# Designing a nanobody against a Spiroplasmavirus-related protein

Target, Spiroplasmavirus-related protein: MKKQTKLYKQRLEYLVNVIHQCLPAKISLFMLRKAIKLYLNHNIIDISVMEEQHFKLLVEQVKNCMLNIESESEK

Starting nanobody, numbered sequentially rather than by an antibody scheme: EVQLVESGGGLVQTGGSLRLSCTASGSISSFLFMGWYRQVPGTQYELVAGIYLGTLTSYEDSVKGRFTISRDNAKNTLYLQMNSLKPEDTGMYYCAGKSLSLPRRSWGQGTQVTVSS

Predicted starting complex, target first:
């Protein structure tokens, strides 16, 4: 079971900020943080134990996944 | 790869209701985004409603208060409840999802919604 650690908290806040920039501004950071924690837990993704390069790749994948959702015309 | 299949479209009178379903061939819990898009032929796709991170919902202004997006993880199904339908809601409705493992959005084949006056 992952624990609250300094690294976990730093990485969680980094993800929150990255994803928040991709979402409508009206979504609160509190609700977003809660949603991200639930998503990570449900998918068994432990950001506190990831090697730094793997965490950076995760962040980039999340950014790419979240960009252009509203404007994308690809099928 | 997860495949998506839409159903529930049809012909309905102005003011009527329809419920769209989108069933996935696998788990939807890993999707960072799932949503409904619509298109009138010859136009760009429009995001109608979305669920981010499984819980955060968002709606296009023109459908707020009339449409409700929801999902059921146990059934691997996304829903769109459409109430108070208007002729301008007419179009092909597509279910789509984006996950960490796929560089491209997964799309369904679409279901036609036609609202007569």
């Amino acid at each position: 079971m992952k624990k609250q650690t300094k690294l976990y908290k730093q990485r969680l806040e980094y993800l929150v900020n990255v994803i928040h920039q991709c979402l409508p501004a009206k979504i609160s950071l509190f609700m977003l943080r809660k949603a991200i924690k639930l998503y990570l837990n449900h998918n068994i993704i432990d950001i506190s134990v990831m090697e730094e390069q793997h965490f950076k790749l995760l962040v980039e994948q999340v950014k790419n996944c979240m960009l252009n959702i509203e404007s994308e015309s690809e099928k | 790869e997860v495949q998506l299949v839409e159903s529930g479209g049809g012909l309905v009178q102005t003011g009527g209701s329809l419920r769209l379903s989108c069933t996935a061939s696998g788990s939807i819990s890993s999707f960072l985004f799932m949503g409904w898009y619509r298109q009138v032929p010859g136009t760009q796709y429009e995001l109608v409603a979305g669920i981010y991170l499984g819980t955060l919902t968002s709606y296009e202004d023109s459908v707020k208060g009339r449409f409700t997006i929801s999902r059921d993880n146990a059934k691997n199904t996304l829903y769109l409840q459409m109430n108070s339908l208007k002729p301008e809601d007419t179009g092909m409705y597509y279910c789509a999802g984006k996950s960490l493992s796929l560089p491209r959005r997964s799309w369904g084949q679409g279901t036609q919604v036609t609202v007569s006056s």

All structures and outcomes here are computed predictions, untested by experiment.

## The CDR loops against the target helices

The first candidate carries L100N in CDR3, where the leucine packs against target Q61 and V62. In summary, L100N is a large predicted setback. The asparagine only grazes target Y39, L58 and Q61, probably because a polar amide is a poor substitute for leucine on this mostly nonpolar patch.

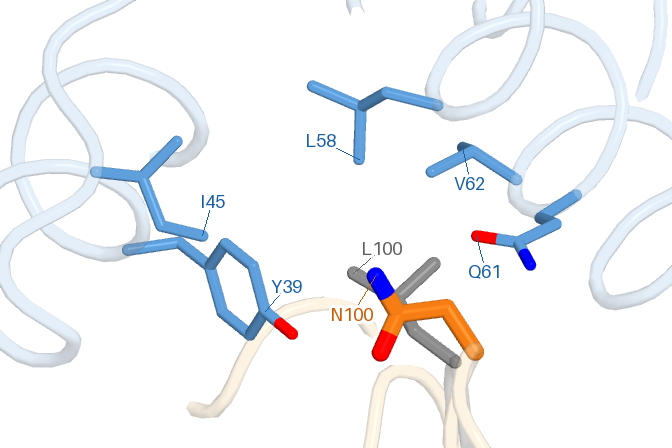
L100N near target Y39, L58, Q61 and V62, with the old side chain gray, the new one orange and target residues blue. These views use one predicted model apiece and draw its polar contacts as dashes; the description keeps to bonds found in a majority of the models.

The next candidate combines F33D, L53K and T55V. Binder F33 rests on target I69, binder L53 on target A35, I36 and Y39, and binder T55 just brushes target A35. Predicted binding falls far below that of the parent, the best design so far. No reliable pose emerges. Placing charges against hydrophobic surfaces is a plausible cause, though the mutations cannot be judged separately.

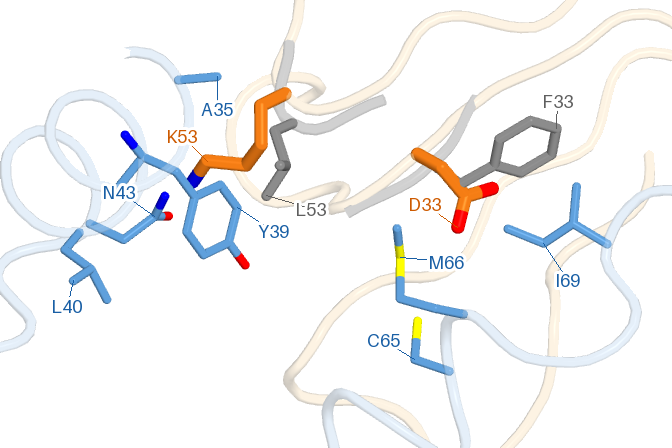
L53K and F33D, laid onto the parent's pose, near target A35, Y39, M66 and I69.

Y52S shortens a CDR2 side chain that lies against target L23, M66 and I69. In this variant, predicted recognition of the target is poorer. Serine hardly reaches target L23 and M66, and binder L56 loses its packing on target M31 and L32. A small hydroxyl side chain probably offers this site too little nonpolar surface.

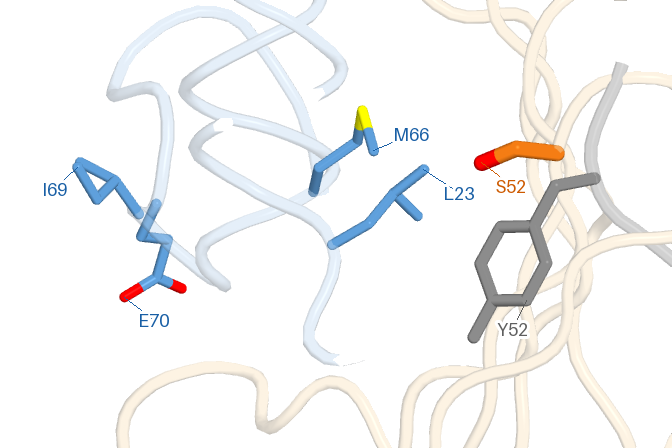
Y52S beside target L23, M66 and I69.

Y52E puts an acid in place of the same tyrosine. The predicted effect is that binding gets much weaker. The complex has no dependable arrangement, which fits the cost of burying a carboxylate among target L23, M66 and I69.

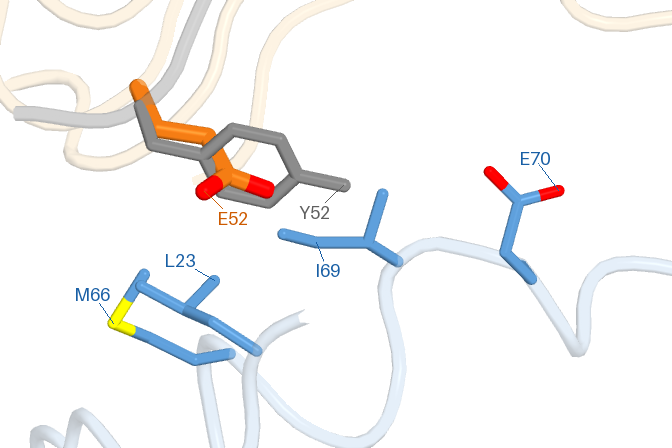
Y52E with target L23, M66, I69 and E70.

Y52V revisits that site, together with G54Q and K98A. Binder G54 has no stable contact, while binder K98 packs on target C65 and hydrogen-bonds to the backbone of target C65 and L67. Introduced together, these mutations are a predicted improvement, and the candidate becomes the parent.

Valine keeps the packing on target L23 and M66, glutamine skims target Y39, H42 and N43, and alanine touches target C65 without lysine's hydrogen bonds. Binder L53 now reaches target I19, and framework residues Y45 and L47 form backbone hydrogen bonds with target E72 and E70, respectively. No single mutation can take the credit, but position 52 seems to need nonpolar character more than an aromatic ring.

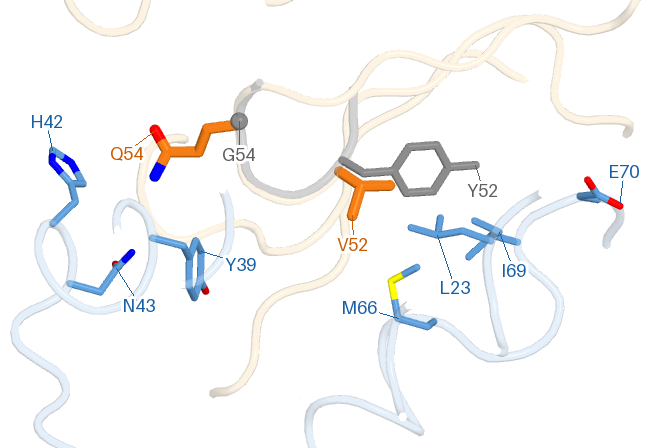
Y52V and G54Q with target L23, Y39, H42, N43 and M66.

## The target's C-terminal tail and the neighboring helices

R105Y replaces a CDR3 arginine that hydrogen-bonds to the backbone of target L67, packs on target I69 and forms a salt bridge with target E72. The predicted verdict on R105Y is a large setback. The binder finds no convincing placement, perhaps because tyrosine cannot supply the charge that pairs with target E72.

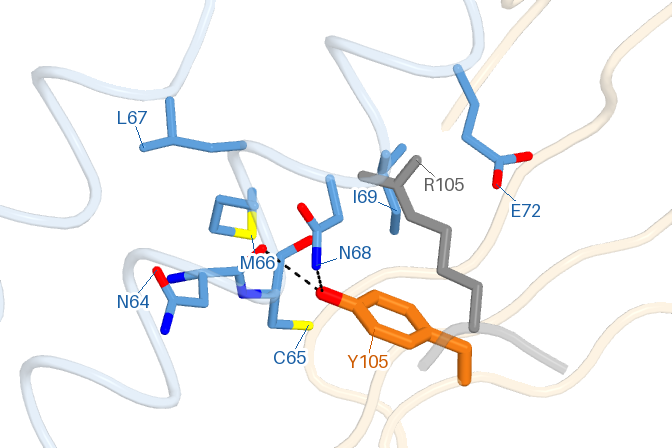
R105Y near target L67, N68, I69 and E72.

R105F removes the same arginine, this time alongside S30D and F33L. Binder S30 makes a backbone hydrogen bond to target Y39, and binder F33 contacts target I69. For binding to the target, the computed result is a heavy loss relative to the parent. The pose is again uncertain. Losing the salt bridge may contribute, but so may either CDR1 mutation.

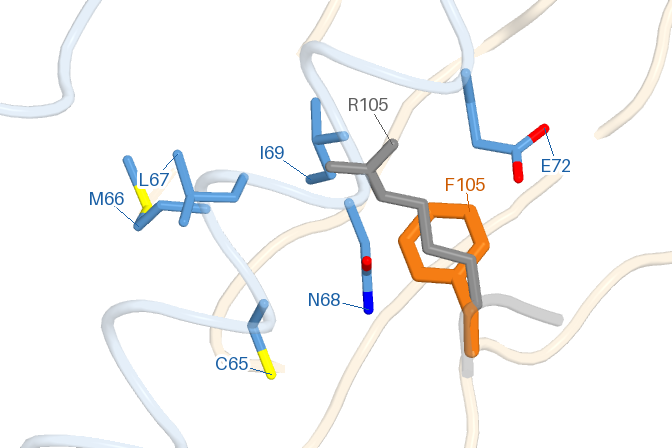
R105F near target L67, I69 and E72.

S30R and F33I alter those CDR1 contacts with target Y39 and I69, while A98K restores lysine where alanine touches target C65. Recognition of the target is predicted to be much poorer. Binder R30 keeps the backbone bond, I33 packs on target C65, M66 and I69, and K98 touches target C65 without recovering its hydrogen bonds. Meanwhile, binder Y37 stops packing on target I69, and binder Y45 lets go of target E72. The added local packing may come at the cost of the framework's hold on the tail.

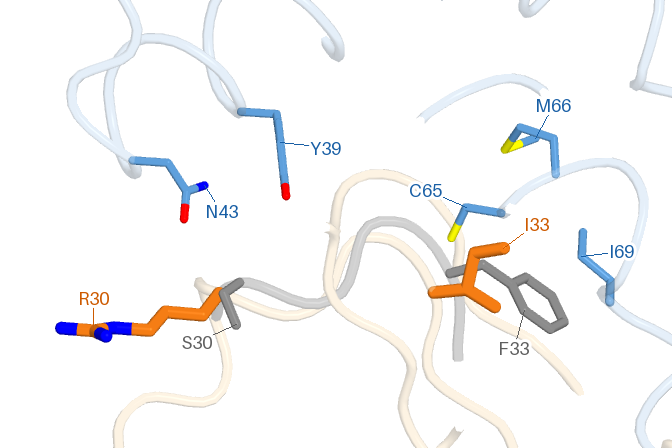
F33I and S30R with target Y39, C65, M66 and I69.

S30F, L53F and L100Y introduce aromatic rings. In the parent, binder S30 bonds to target Y39, and binder L53 packs on target I19, A35, I36 and Y39. Binder L100 lies against target Y39, L58, Q61 and V62, with a backbone hydrogen bond to Q61. The expected effect is much weaker binding.

Binder F53 additionally reaches target L32, V62 and M66, but the backbone bonds at binder positions 30 and 100 disappear, as does binder Y45's hold on target E72. The extra bulk may shift the binder: touching more residues need not mean fitting better.

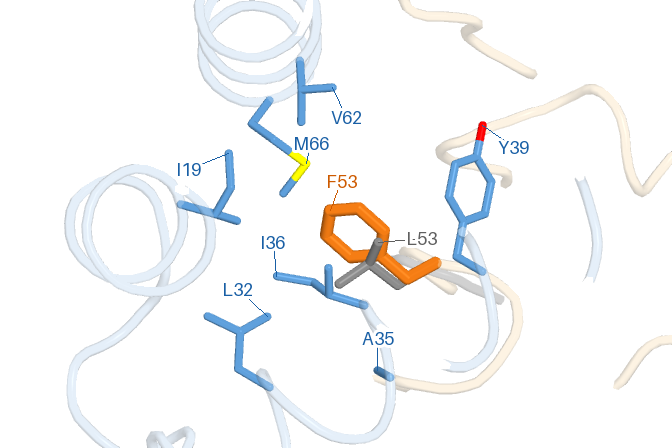
L53F among target I19, L32, A35, I36, Y39, V62 and M66.

R105G removes the side chain that engages target L67, I69 and E72. Introduced into this binder, it is a major setback for predicted binding. Glycine barely meets target I69, and hydrogen bonds from binder Y37 to target I69 and from binder Y45 to target E72 are lost. This suggests that the arginine helps hold the tail against the framework.

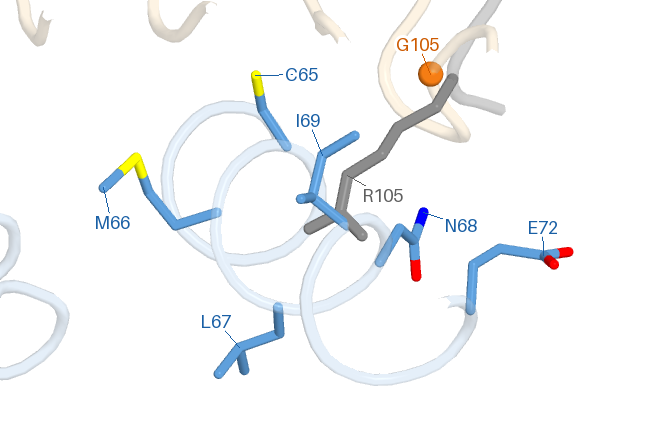
R105G with target L67, I69 and E72.

S30A, L32G and L53T shrink side chains facing the helices. Binder S30 bonds to target Y39, binder L32 packs on target Y39, V62, C65 and M66, and binder L53 covers target I19, A35, I36 and Y39. Taken together, the mutations are a large predicted setback. No trustworthy complex forms in the model, plausibly because removing both leucines hollows out the hydrophobic center of the interface.

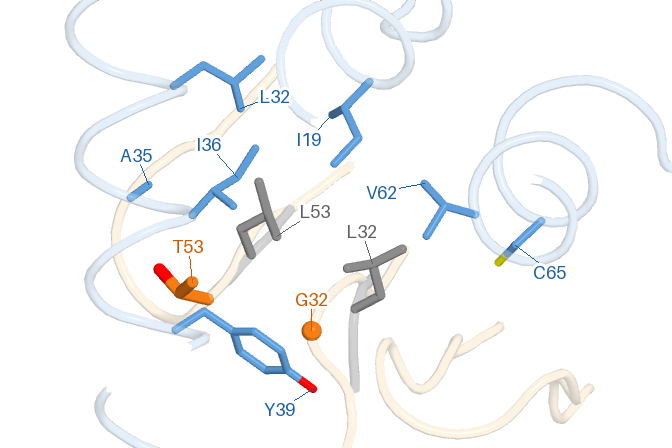
L53T and L32G near target I19, A35, I36, Y39, V62 and C65.

F33L now appears alone, replacing the ring that contacts target I69. Computed binding shows a large loss against the parent, with no well-defined pose. Hydrophobicity alone is evidently not enough here, and the ring's shape may matter, consistent with the poor showing of every candidate that replaces it. Its modest contact with the target does not explain the size of the effect.

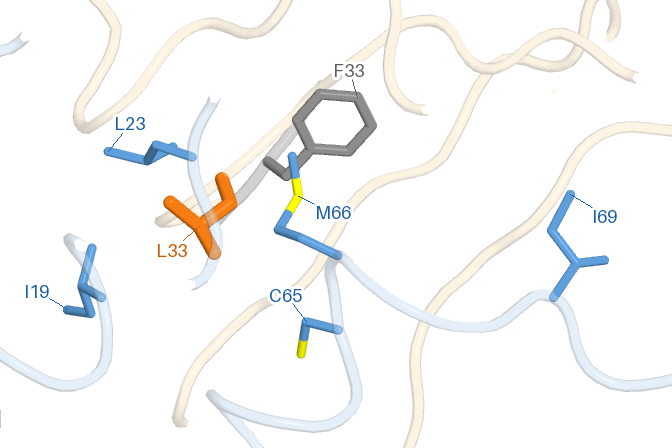
F33L near target C65, M66 and I69.

## The edges of the interface and the CDR3 contacts

S58L changes a CDR2 serine that only brushes target P24. Predicted recognition of the target is better, and this candidate becomes the parent. Leucine packs on target L23, P24 and I27, probably covering a hydrophobic patch that serine leaves exposed. Framework residues Q44 and E46 also gain hydrogen bonds to target S71.

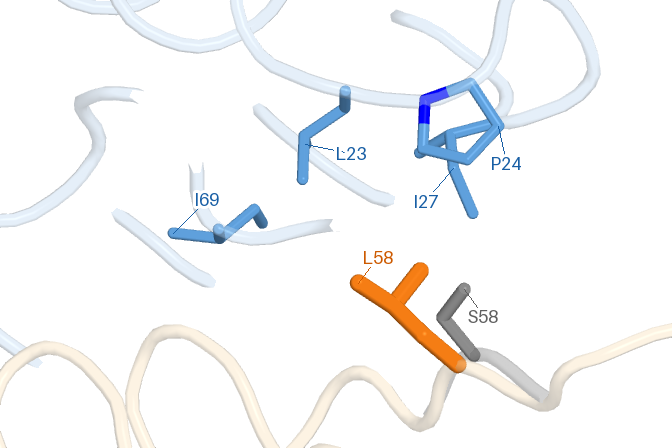
S58L beside target L23, P24 and I27.

L102S alters a CDR3 leucine with only a glancing contact to target N64. The predicted effect is stronger binding, so the mutation is carried forward. Serine makes no lasting contact itself. Binder Q54 now packs on target Y39, and binder P103 trades its backbone hydrogen bond to target N64 for packing. These shifts do not clearly explain the gain, although a polar residue may suit a position that buries little surface against the target.

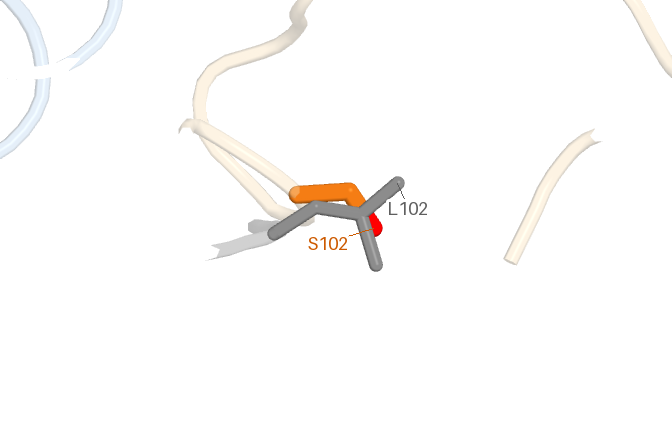
L102S, with no target residue close enough to be drawn.

R105A truncates the arginine, which in this parent bonds to the backbone of target L67 and N68, packs on target I69 and pairs with target E72. In this binder, the mutation is a severe setback for modelled binding. Alanine packs on target N68 and makes a backbone bond to it, but the salt bridge is gone. So are the hydrogen bonds from binder Y37 and L47 to the tail, again suggesting that arginine supports its neighbors' contacts.

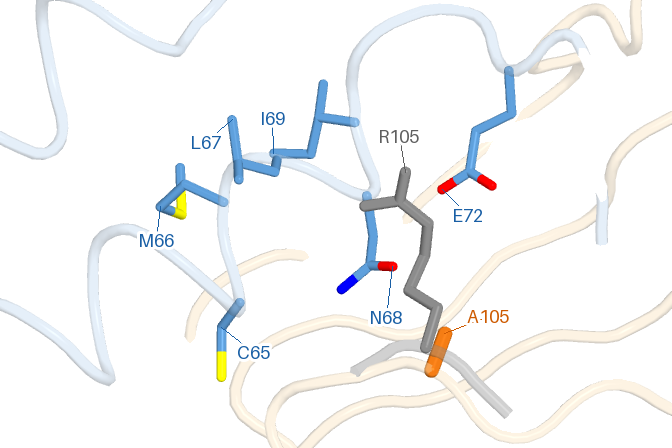
R105A with target L67, N68, I69 and E72.

L58F, A98P and R105Q come together. Binder L58 covers target L23, P24 and I27, binder A98 touches target C65, and binder R105 holds the tail from target L67 to E72. In summary, the combination is a large predicted setback. The binder's placement is unresolved. Losing arginine's charge could suffice, though a bulkier ring at 58 or proline's backbone constraint at 98 may add to the damage.

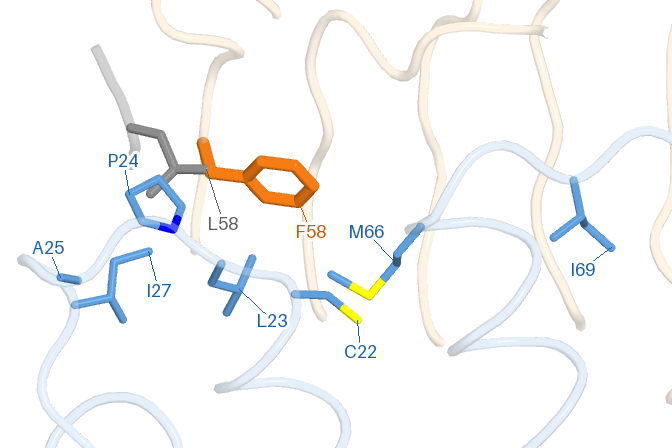
L58F near target L23, P24 and I27.

S30R, Q54G and A98K change binder residues that respectively bond to target Y39, pack on target Y39 and touch target C65. The predicted result for binding is a loss relative to the parent. Arginine and lysine retain the local contacts, but glycine makes no steady one. Packing also disappears between binder L53 and target I19, and between binder R105 and target I69. The longer side chains seem to offer nothing in return, though the responsible mutation is not isolated.

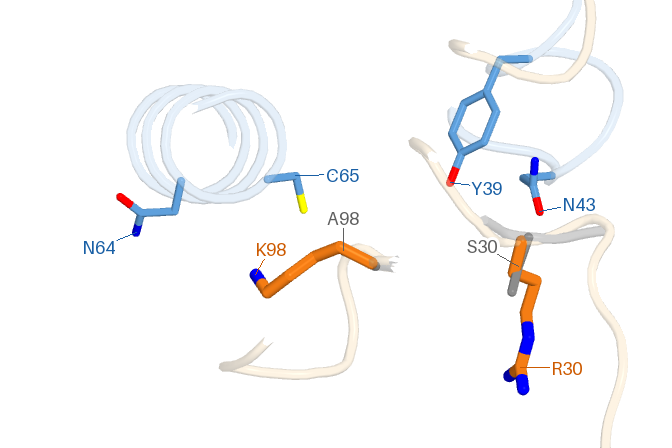
S30R and A98K with target Y39, N43, N64 and C65.

## The whole interface

The best design carries Y52V, G54Q, S58L, K98A and L102S. It is predicted to bind far better than the starting nanobody, with a confidently modelled interface.

Final sequence: EVQLVESGGGLVQTGGSLRLSCTASGSISSFLFMGWYRQVPGTQYELVAGIVLQTLTLYEDSVKGRFTISRDNAKNTLYLQMNSLKPEDTGMYYCAGASLSSPRRSWGQGTQVTVSS

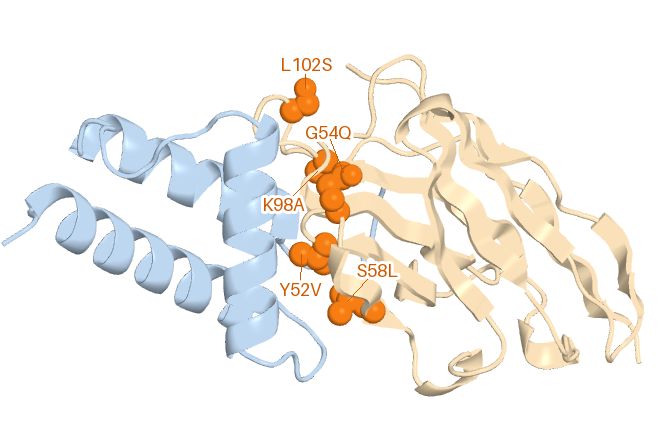
The final complex, with the target pale blue, the binder pale orange and side chains that differ from the start as orange spheres.

Against the target's helices, the predictions favor aliphatic side chains of moderate size. Binder L32, L53, L56 and L100 cover the surface around target A35, Y39 and V62, while binder V52 meets target M66. Binder L58 extends this coverage to target L23, P24 and I27.

Along the tail, they favor phenylalanine at binder 33 against target I69 and arginine at binder 105 pairing with target E72, supported by hydrogen bonds from framework Y37, Y45 and L47. Serine suits peripheral binder position 102, while glutamine at 54 and alanine at 98 are supported only in combination with other mutations.

The predictions argue against replacing binder F33 or R105, putting polar or charged groups into the hydrophobic contacts, and enlarging or shrinking several central side chains at once.